The surface that the nanobody covers is a patch of β-strands and adjoining loops on a STAS domain-containing protein from Micrococcales, where hydrophobic side chains lie among charged ones. All structures and outcomes described here come from computation, and none has been measured in an experiment.

Target sequence: MTLNTHRRGPVRVLDAPDGHDVIIEGRLDVHTVPDIRDAIHAVINEGPGELRLHLGDAEIGDATGLGVIVHLHRRATRAERRLLLVDASDRTTRLLRGCRLERILAPRHPVSDGVTVAPLTA

Starting nanobody, numbered sequentially along the chain: DVQLVESGGGLVQPGGSLRLSCAASGFTSSLRAMGWFRQAPGKEREFIGAIKWDTGIAFYAVSEKGRFTISRDNSKNTLYLQMNSLRPEDTAVYYCAANSTGSFFDEKFGYWGQGTLVTVSS

The predicted pose of the binder on its target:
Amino acid sequence: MTLNTHRRGPVRVLDAPDGHDVIIEGRLDVHTVPDIRDAIHAVINEGPGELRLHLGDAEIGDATGLGVIVHLHRRATRAERRLLLVDASDRTTRLLRGCRLERILAPRHPVSDGVTVAPLTA
Amino acid sequence: DVQLVESGGGLVQPGGSLRLSCAASGFTSSLRAMGWFRQAPGKEREFIGAIKWDTGIAFYAVSEKGRFTISRDNSKNTLYLQMNSLRPEDTAVYYCAANSTGSFFDEKFGYWGQGTLVTVSS
Repeated sequence: MTLNTHRRGPVRVLDAPDGHDVIIEGRLDVHTVPDIRDAIHAVINEGPGELRLHLGDAEIGDATGLGVIVHLHRRATRAERRLLLVDASDRTTRLLRGCRLERILAPRHPVSDGVTVAPLTA
Repeated sequence: DVQLVESGGGLVQPGGSLRLSCAASGFTSSLRAMGWFRQAPGKEREFIGAIKWDTGIAFYAVSEKGRFTISRDNSKNTLYLQMNSLRPEDTAVYYCAANSTGSFFDEKFGYWGQGTLVTVSS
């Protein structure tokens, strides 16, 4: 978690060629947000339609880290893309409710099958 | 026993292409993710990308620049890395890695191949 003088390797943004899936791995905080923002802006600009942001290996580390998610939602909306947040932890979900972003969380409720599954699947 | 065996490395001229293979054995029903890493002389190991084994969806590090394609043959438990437009800075030992968790964090990959050397030089 401590910043050092080398390029930071513990935060990564990974994208899928389908144009609809992107993963953030690592801690979202004042030190990592610029790289995360730039990478995901590029993904938003590459195509239309829904964009699923996978947060299963991500941690919101400070207010700046939470703020980037708010920013990316607005940026995706301006690009006419729907941003969905998938695999968010309980802690991340609570933070997002405090920012009134609960409506872009994908369902994590046990009665539904996992990410992206239609309600008719168990 | 679990084994990962890389092949396909070698010497190639700038602008050329190579396809690396990684055959996995011993993972009957527990394989969840496979991925490619590389390590250039004097540098830290770098994540290239990985595939969710159940869905076949590949995810790539942003630094990959779109020249590399990850695919799989599920019937042979074999992972591929297609590398195009190769440059001298792509010279590295390329490693295949796998896990039974589905995470793409470096430390979550519990199984590693021996590596295959790719040299890009005129």

In the starting design, F59 of CDR2 lies across target L14, D15, A16, D21 and I23. From CDR3, F104 also meets target L14 and I23 and forms a backbone hydrogen bond with R12. Its neighbour S103 hydrogen-bonds to target D57, F105 rests against target E25 and D57, and D106 forms a salt bridge with target R12. Framework residues F47, Y60 and V62 line the target's stretch from R12 to P17. Each trial is made from, and compared with, the best design so far, called the incumbent.

With A58W, F59K and F104D in place, the target is predicted to be engaged far less well than by the starting design. No reliable pose emerges. Binder A58 only grazes the target, but both phenylalanines cover target L14 and I23, so placing charges against these hydrophobic residues is a plausible cause.

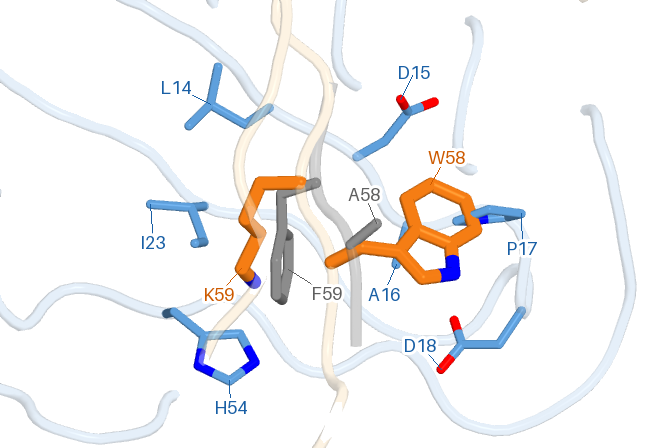
Binder F59K and A58W are overlaid on the earlier pose near target L14, A16, P17 and I23, with old side chains gray, new ones orange and target residues blue. In every panel, a dashed line is a polar contact in that particular model; the description keeps to bonds found in a majority of the models.

The combination of F59I, S103Y and F104L is likely a large setback. The variant cannot be placed with confidence, although positions 59 and 104 remain hydrophobic. Smaller side chains may cover target L14 and I23 poorly, or tyrosine may not fit where serine bonds to target D57.

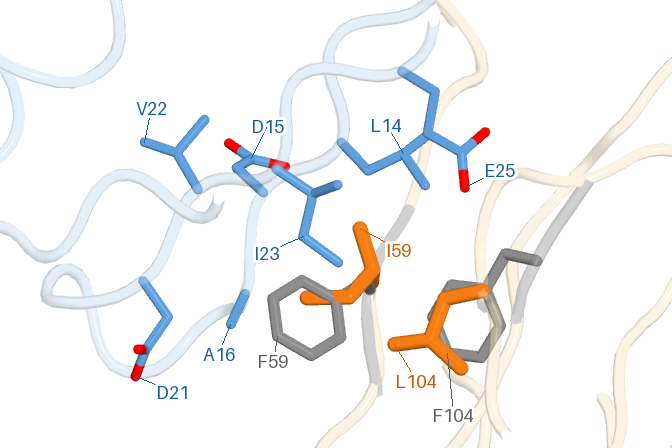
Binder F59I and F104L are overlaid on the earlier pose near target L14, A16 and I23.

In silico, F59K, F104K and F105K together should lower affinity sharply. Lysines replace the rings that face target L14, I23, E25 and D57, and no dependable complex results. The trial cannot apportion the loss among the three mutations.

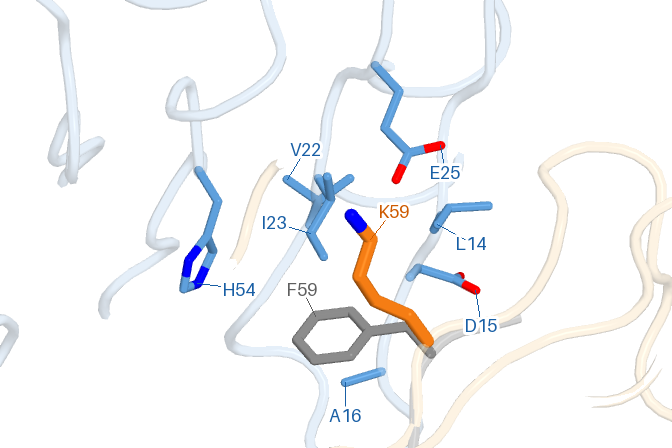
Binder F59K is overlaid on the earlier pose beside target L14, V22 and I23.

For F105K alone, the predicted binding outlook is strongly positive, and this variant becomes the incumbent. The lysine keeps the contact with target D57 and gives up that with E25, while binder F59 gains target V22. A flexible, positive side chain may suit this acidic spot better than a ring, although no salt bridge appears. The preceding loss therefore probably stems from position 59, position 104 or both.

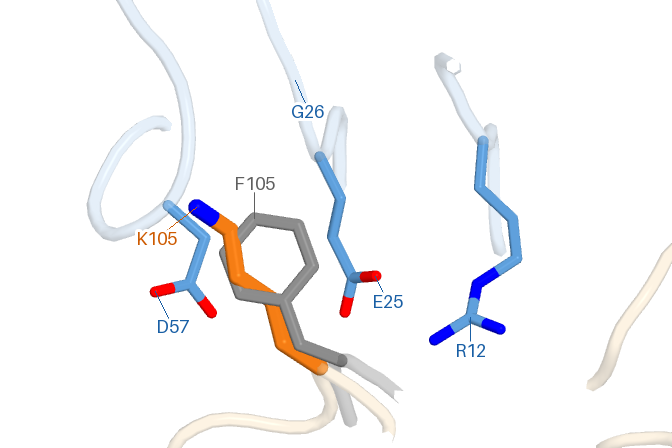
Binder F105K is shown with target R12, E25, G26 and D57.

Predicted binding after D54M, F59K and K105H is greatly reduced. In the incumbent, binder D54 has no lasting target contact, K105 touches target D57, and F59 spans a broad patch that now includes target H54. The variant has no trustworthy pose, and loss of the ring is the leading suspect.

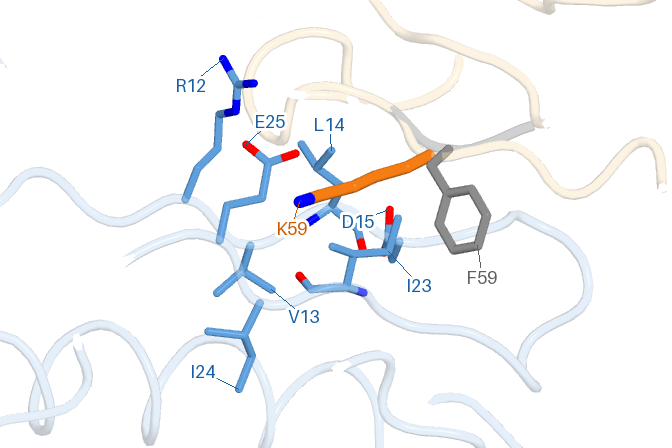
Binder F59K is overlaid on the earlier pose near target L14, D15 and I23.

The computed effect of W53L, T101G and K105L is better engagement of the target, and all three are carried forward in the new incumbent. Leucine 105 lies against both target E25 and D57, whereas lysine reaches only D57. Positions 53 and 101 make no persistent target contact before or after, but could influence loop shape, so no single mutation can be credited.

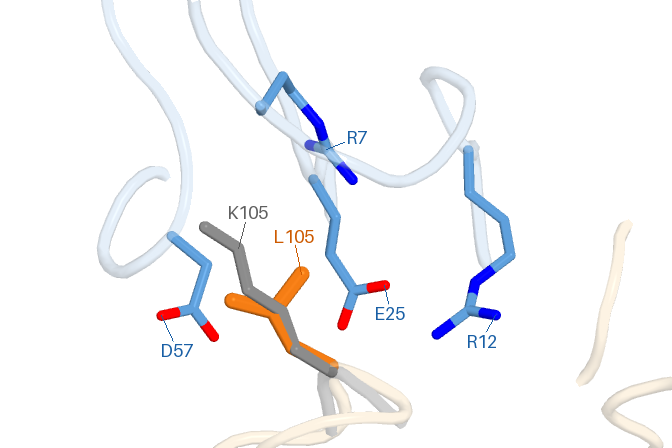
Binder K105L is shown with target R7, R12, E25 and D57.

With L105F in place, modelled engagement is far worse than the incumbent's. The restored ring touches target E25 and G26 instead of E25 and D57, and the nanobody shifts on the target. This direct comparison suggests that a bulky, rigid ring fits here less readily than an aliphatic chain.

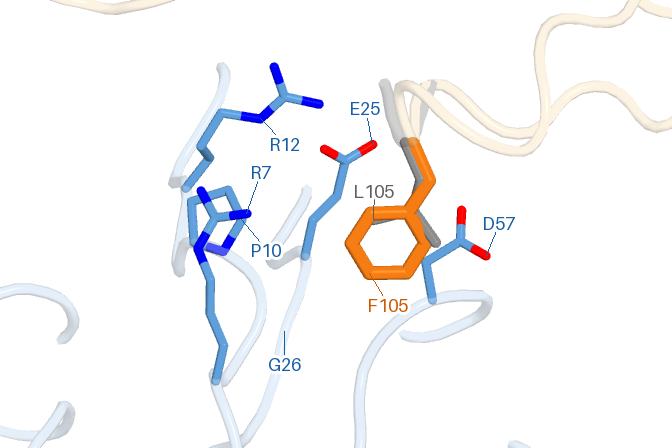
Binder L105F is shown with target E25, G26 and D57.

Combining F59Y, S103N and D106N is likely a major step backward. The bound arrangement is uncertain, but asparagine 106 lacks the charge for a salt bridge with target R12. The other mutations alter the hydrogen-bonding partner of target D57 and the ring over target L14, and any of the three could contribute.

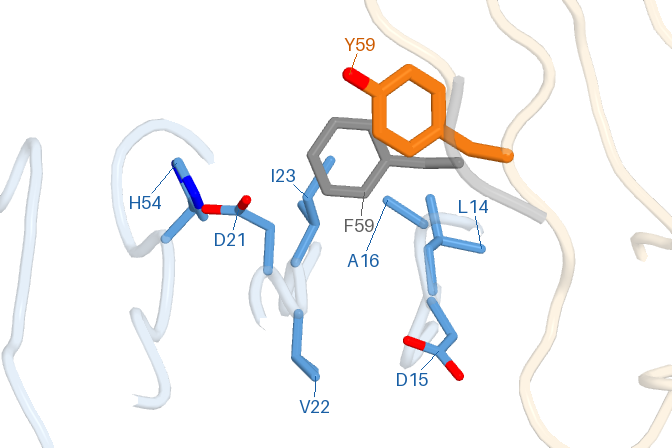
Binder F59Y is shown with target L14, A16, D21 and I23.

In silico, F59Y by itself should weaken affinity substantially. Tyrosine retains target L14, D15, A16 and I23 but loses D21, V22 and H54, and a new contact between binder V62 and target A39 does not compensate. Since only a hydroxyl is added, the site appears to have little tolerance for extra size or polarity at the ring's tip.

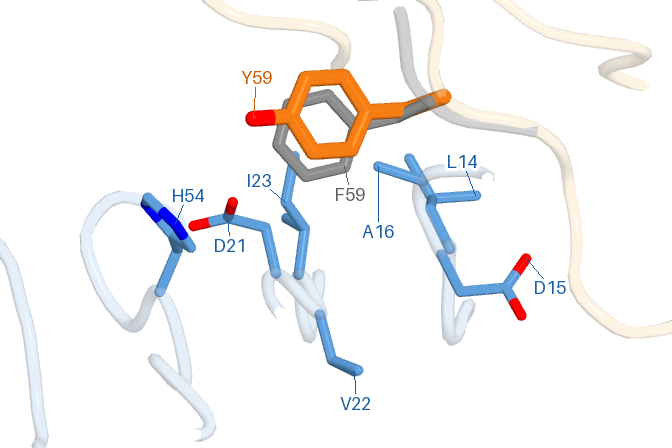
Binder F59Y is shown with target D21, V22, I23 and H54.

For F59L, F104V and L105D, the predicted binding outlook is strongly negative. No convincing pose is found. Both rings over target L14 and I23 give way to smaller groups, and a carboxylate is introduced at the position facing target E25 and D57, so poorer packing and charge repulsion are both possible.

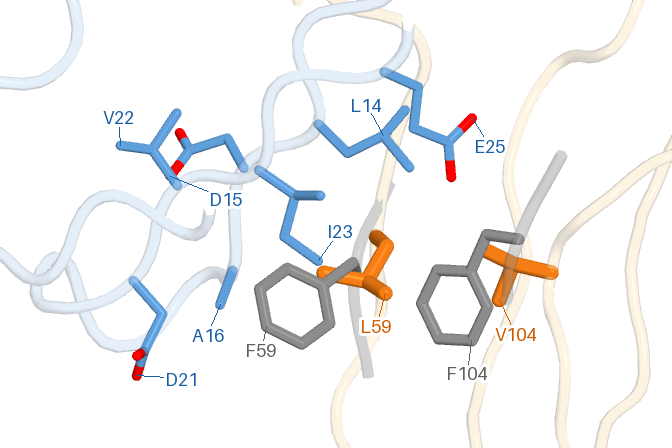
Binder F59L and F104V are shown with target L14, A16 and I23.

Expected binding after L105N is much reduced. Asparagine forms a backbone hydrogen bond with target E25, but leucine's packing against E25 and D57 disappears. Acidic residues also have carbon surfaces, and covering them seems to be worth more here than the new polar bond.

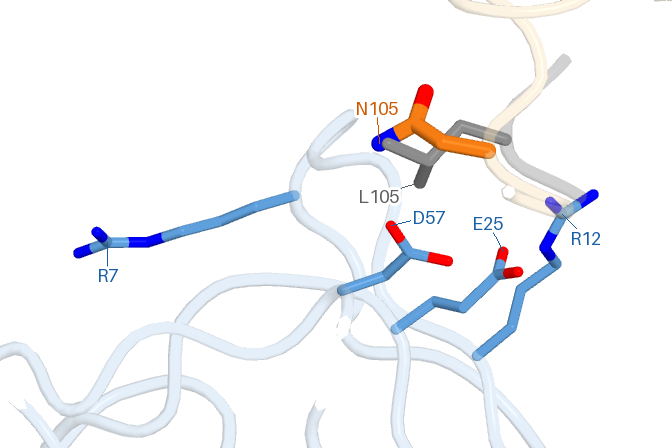
Binder L105N is shown with target R7, R12, E25 and D57.

The computed effect of I57R, A58R and F59N is a steep fall in engagement. Binder I57 and A58 only brush the target, near D21 and D15 respectively, where arginines could in principle find partners. The variant yields no credible pose, however, perhaps because a small polar asparagine cannot replace the broad packing of F59.

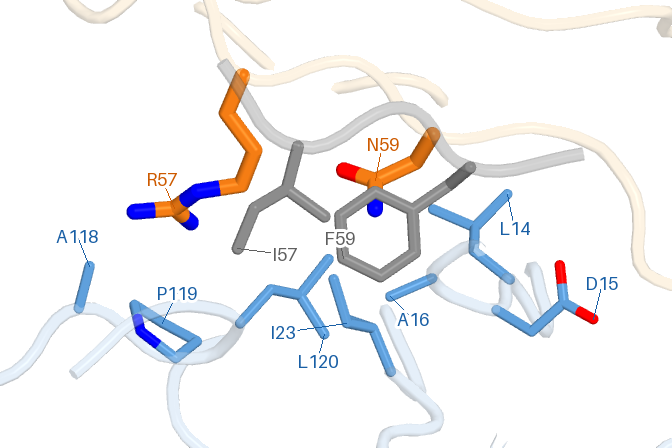
Binder F59N and I57R are shown with target L14, A16, I23 and P119.

With S103R in place, the target is predicted to be held far less well than by the incumbent. Arginine exchanges serine's hydrogen bond for packing and a salt bridge with the same target residue, D57. Yet the pose moves, and binder F59 loses target V22 and H54. Accommodating the longer side chain apparently costs more than the charge pair returns.

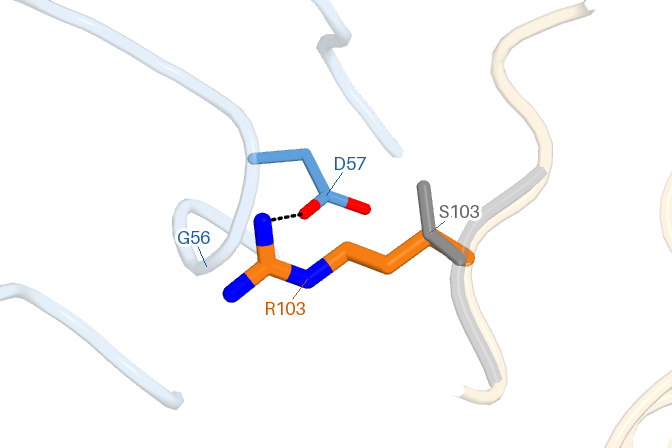
Binder S103R is shown beside target G56 and D57, with the earlier binder overlaid on the new pose.

F109D is likely a severe setback. Neither side chain at this position keeps contact with the target, but the nanobody repositions. Binder F59 loses target H54, F104 loses target L14, and S103 switches from target D57 to E25, while binder K52 gains a salt bridge with E25 and V62 reaches target A39. Direct contacts at 109 do not explain the result; the phenylalanine may support the conformation of CDR3.

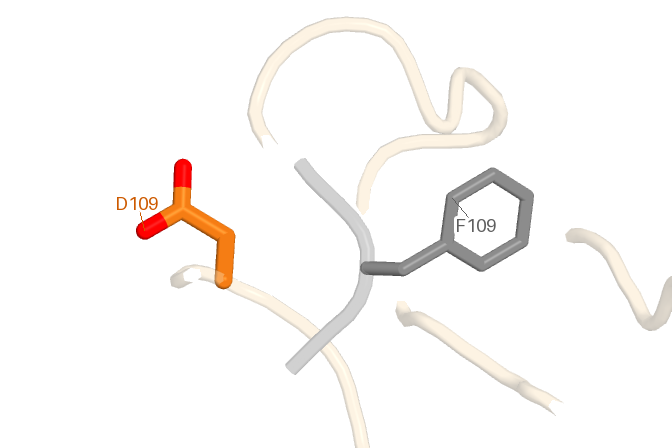
Binder F109D is shown with the earlier binder overlaid on the new pose and no target residue near enough to draw.

In silico, F104W, L105M and D106E should reduce affinity greatly. Each mutation preserves chemical class but lengthens or enlarges a side chain, in a segment that meets target R12, L14, I23, E25 and D57. The fit may be too close for this, although without a reliable pose the cause remains open.

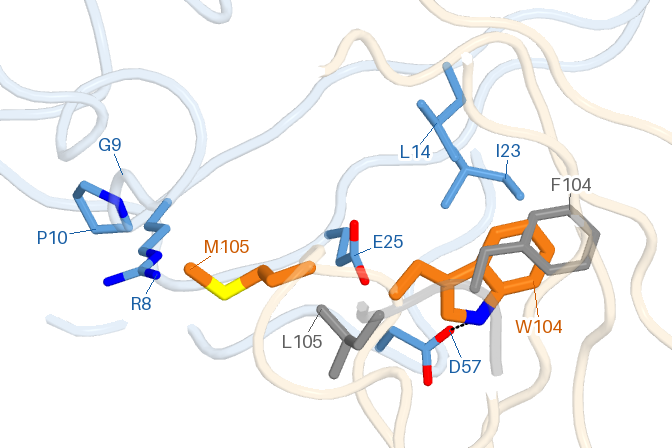
Binder F104W and L105M are shown with target L14, I23, E25 and D57.

For K52I, F104A and L105H, the predicted binding outlook is much poorer than the incumbent's. Binder K52 makes only glancing contact with target I23, whereas alanine removes the ring covering L14 and I23, and histidine puts a polar ring in place of the leucine facing E25 and D57. The CDR3 mutations seem the likelier cause, but the variant's placement is too uncertain to tell.

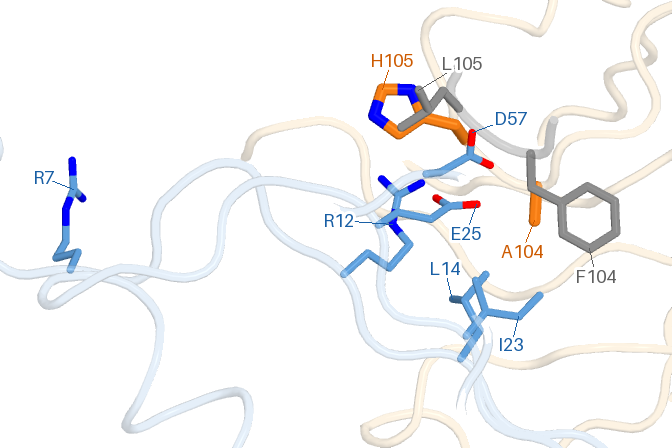
Binder F104A and L105H are shown with target L14, I23, E25 and D57.

The best design overall is that of the sixth trial, which differs from the start by W53L, T101G and F105L. It ranks far above the starting design, and its interface is predicted with moderate confidence.

Final sequence: DVQLVESGGGLVQPGGSLRLSCAASGFTSSLRAMGWFRQAPGKEREFIGAIKLDTGIAFYAVSEKGRFTISRDNSKNTLYLQMNSLRPEDTAVYYCAANSGGSFLDEKFGYWGQGTLVTVSS

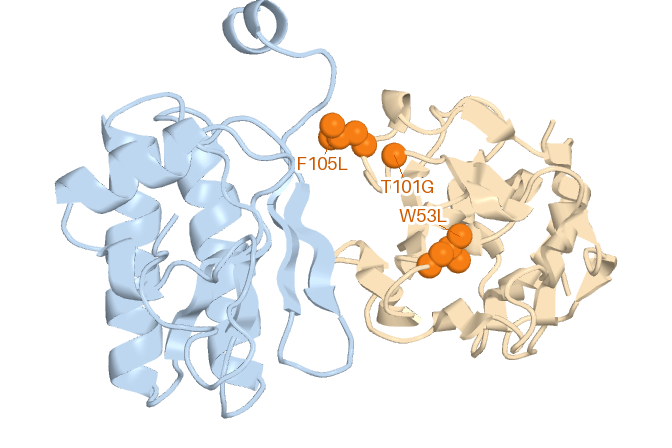
The whole final complex is shown with the target pale blue, the binder pale orange, and the side chains from W53L, T101G and F105L as orange spheres.

Against this target, the predictions favor phenylalanines at binder positions 59 and 104, both covering target L14 and I23. The evidence is firmest at 59, where even tyrosine fares badly, since 104 is changed only alongside other positions. Beside target E25 and D57, they favor a small serine at 103 and an aliphatic chain at 105, where leucine outranks phenylalanine and asparagine, and lysine also outranks phenylalanine. The best design retains the salt bridge from D106 to target R12, the packing of F47 against target R12 and L14, and backbone hydrogen bonds from Y60 and V62 to target D15 and V13, although none of these is tested alone. The predictions disfavor replacing the central rings, lengthening 103 to an arginine even though it gains a salt bridge, and putting an aspartate in place of F109, which seems to sustain the pose from outside the interface.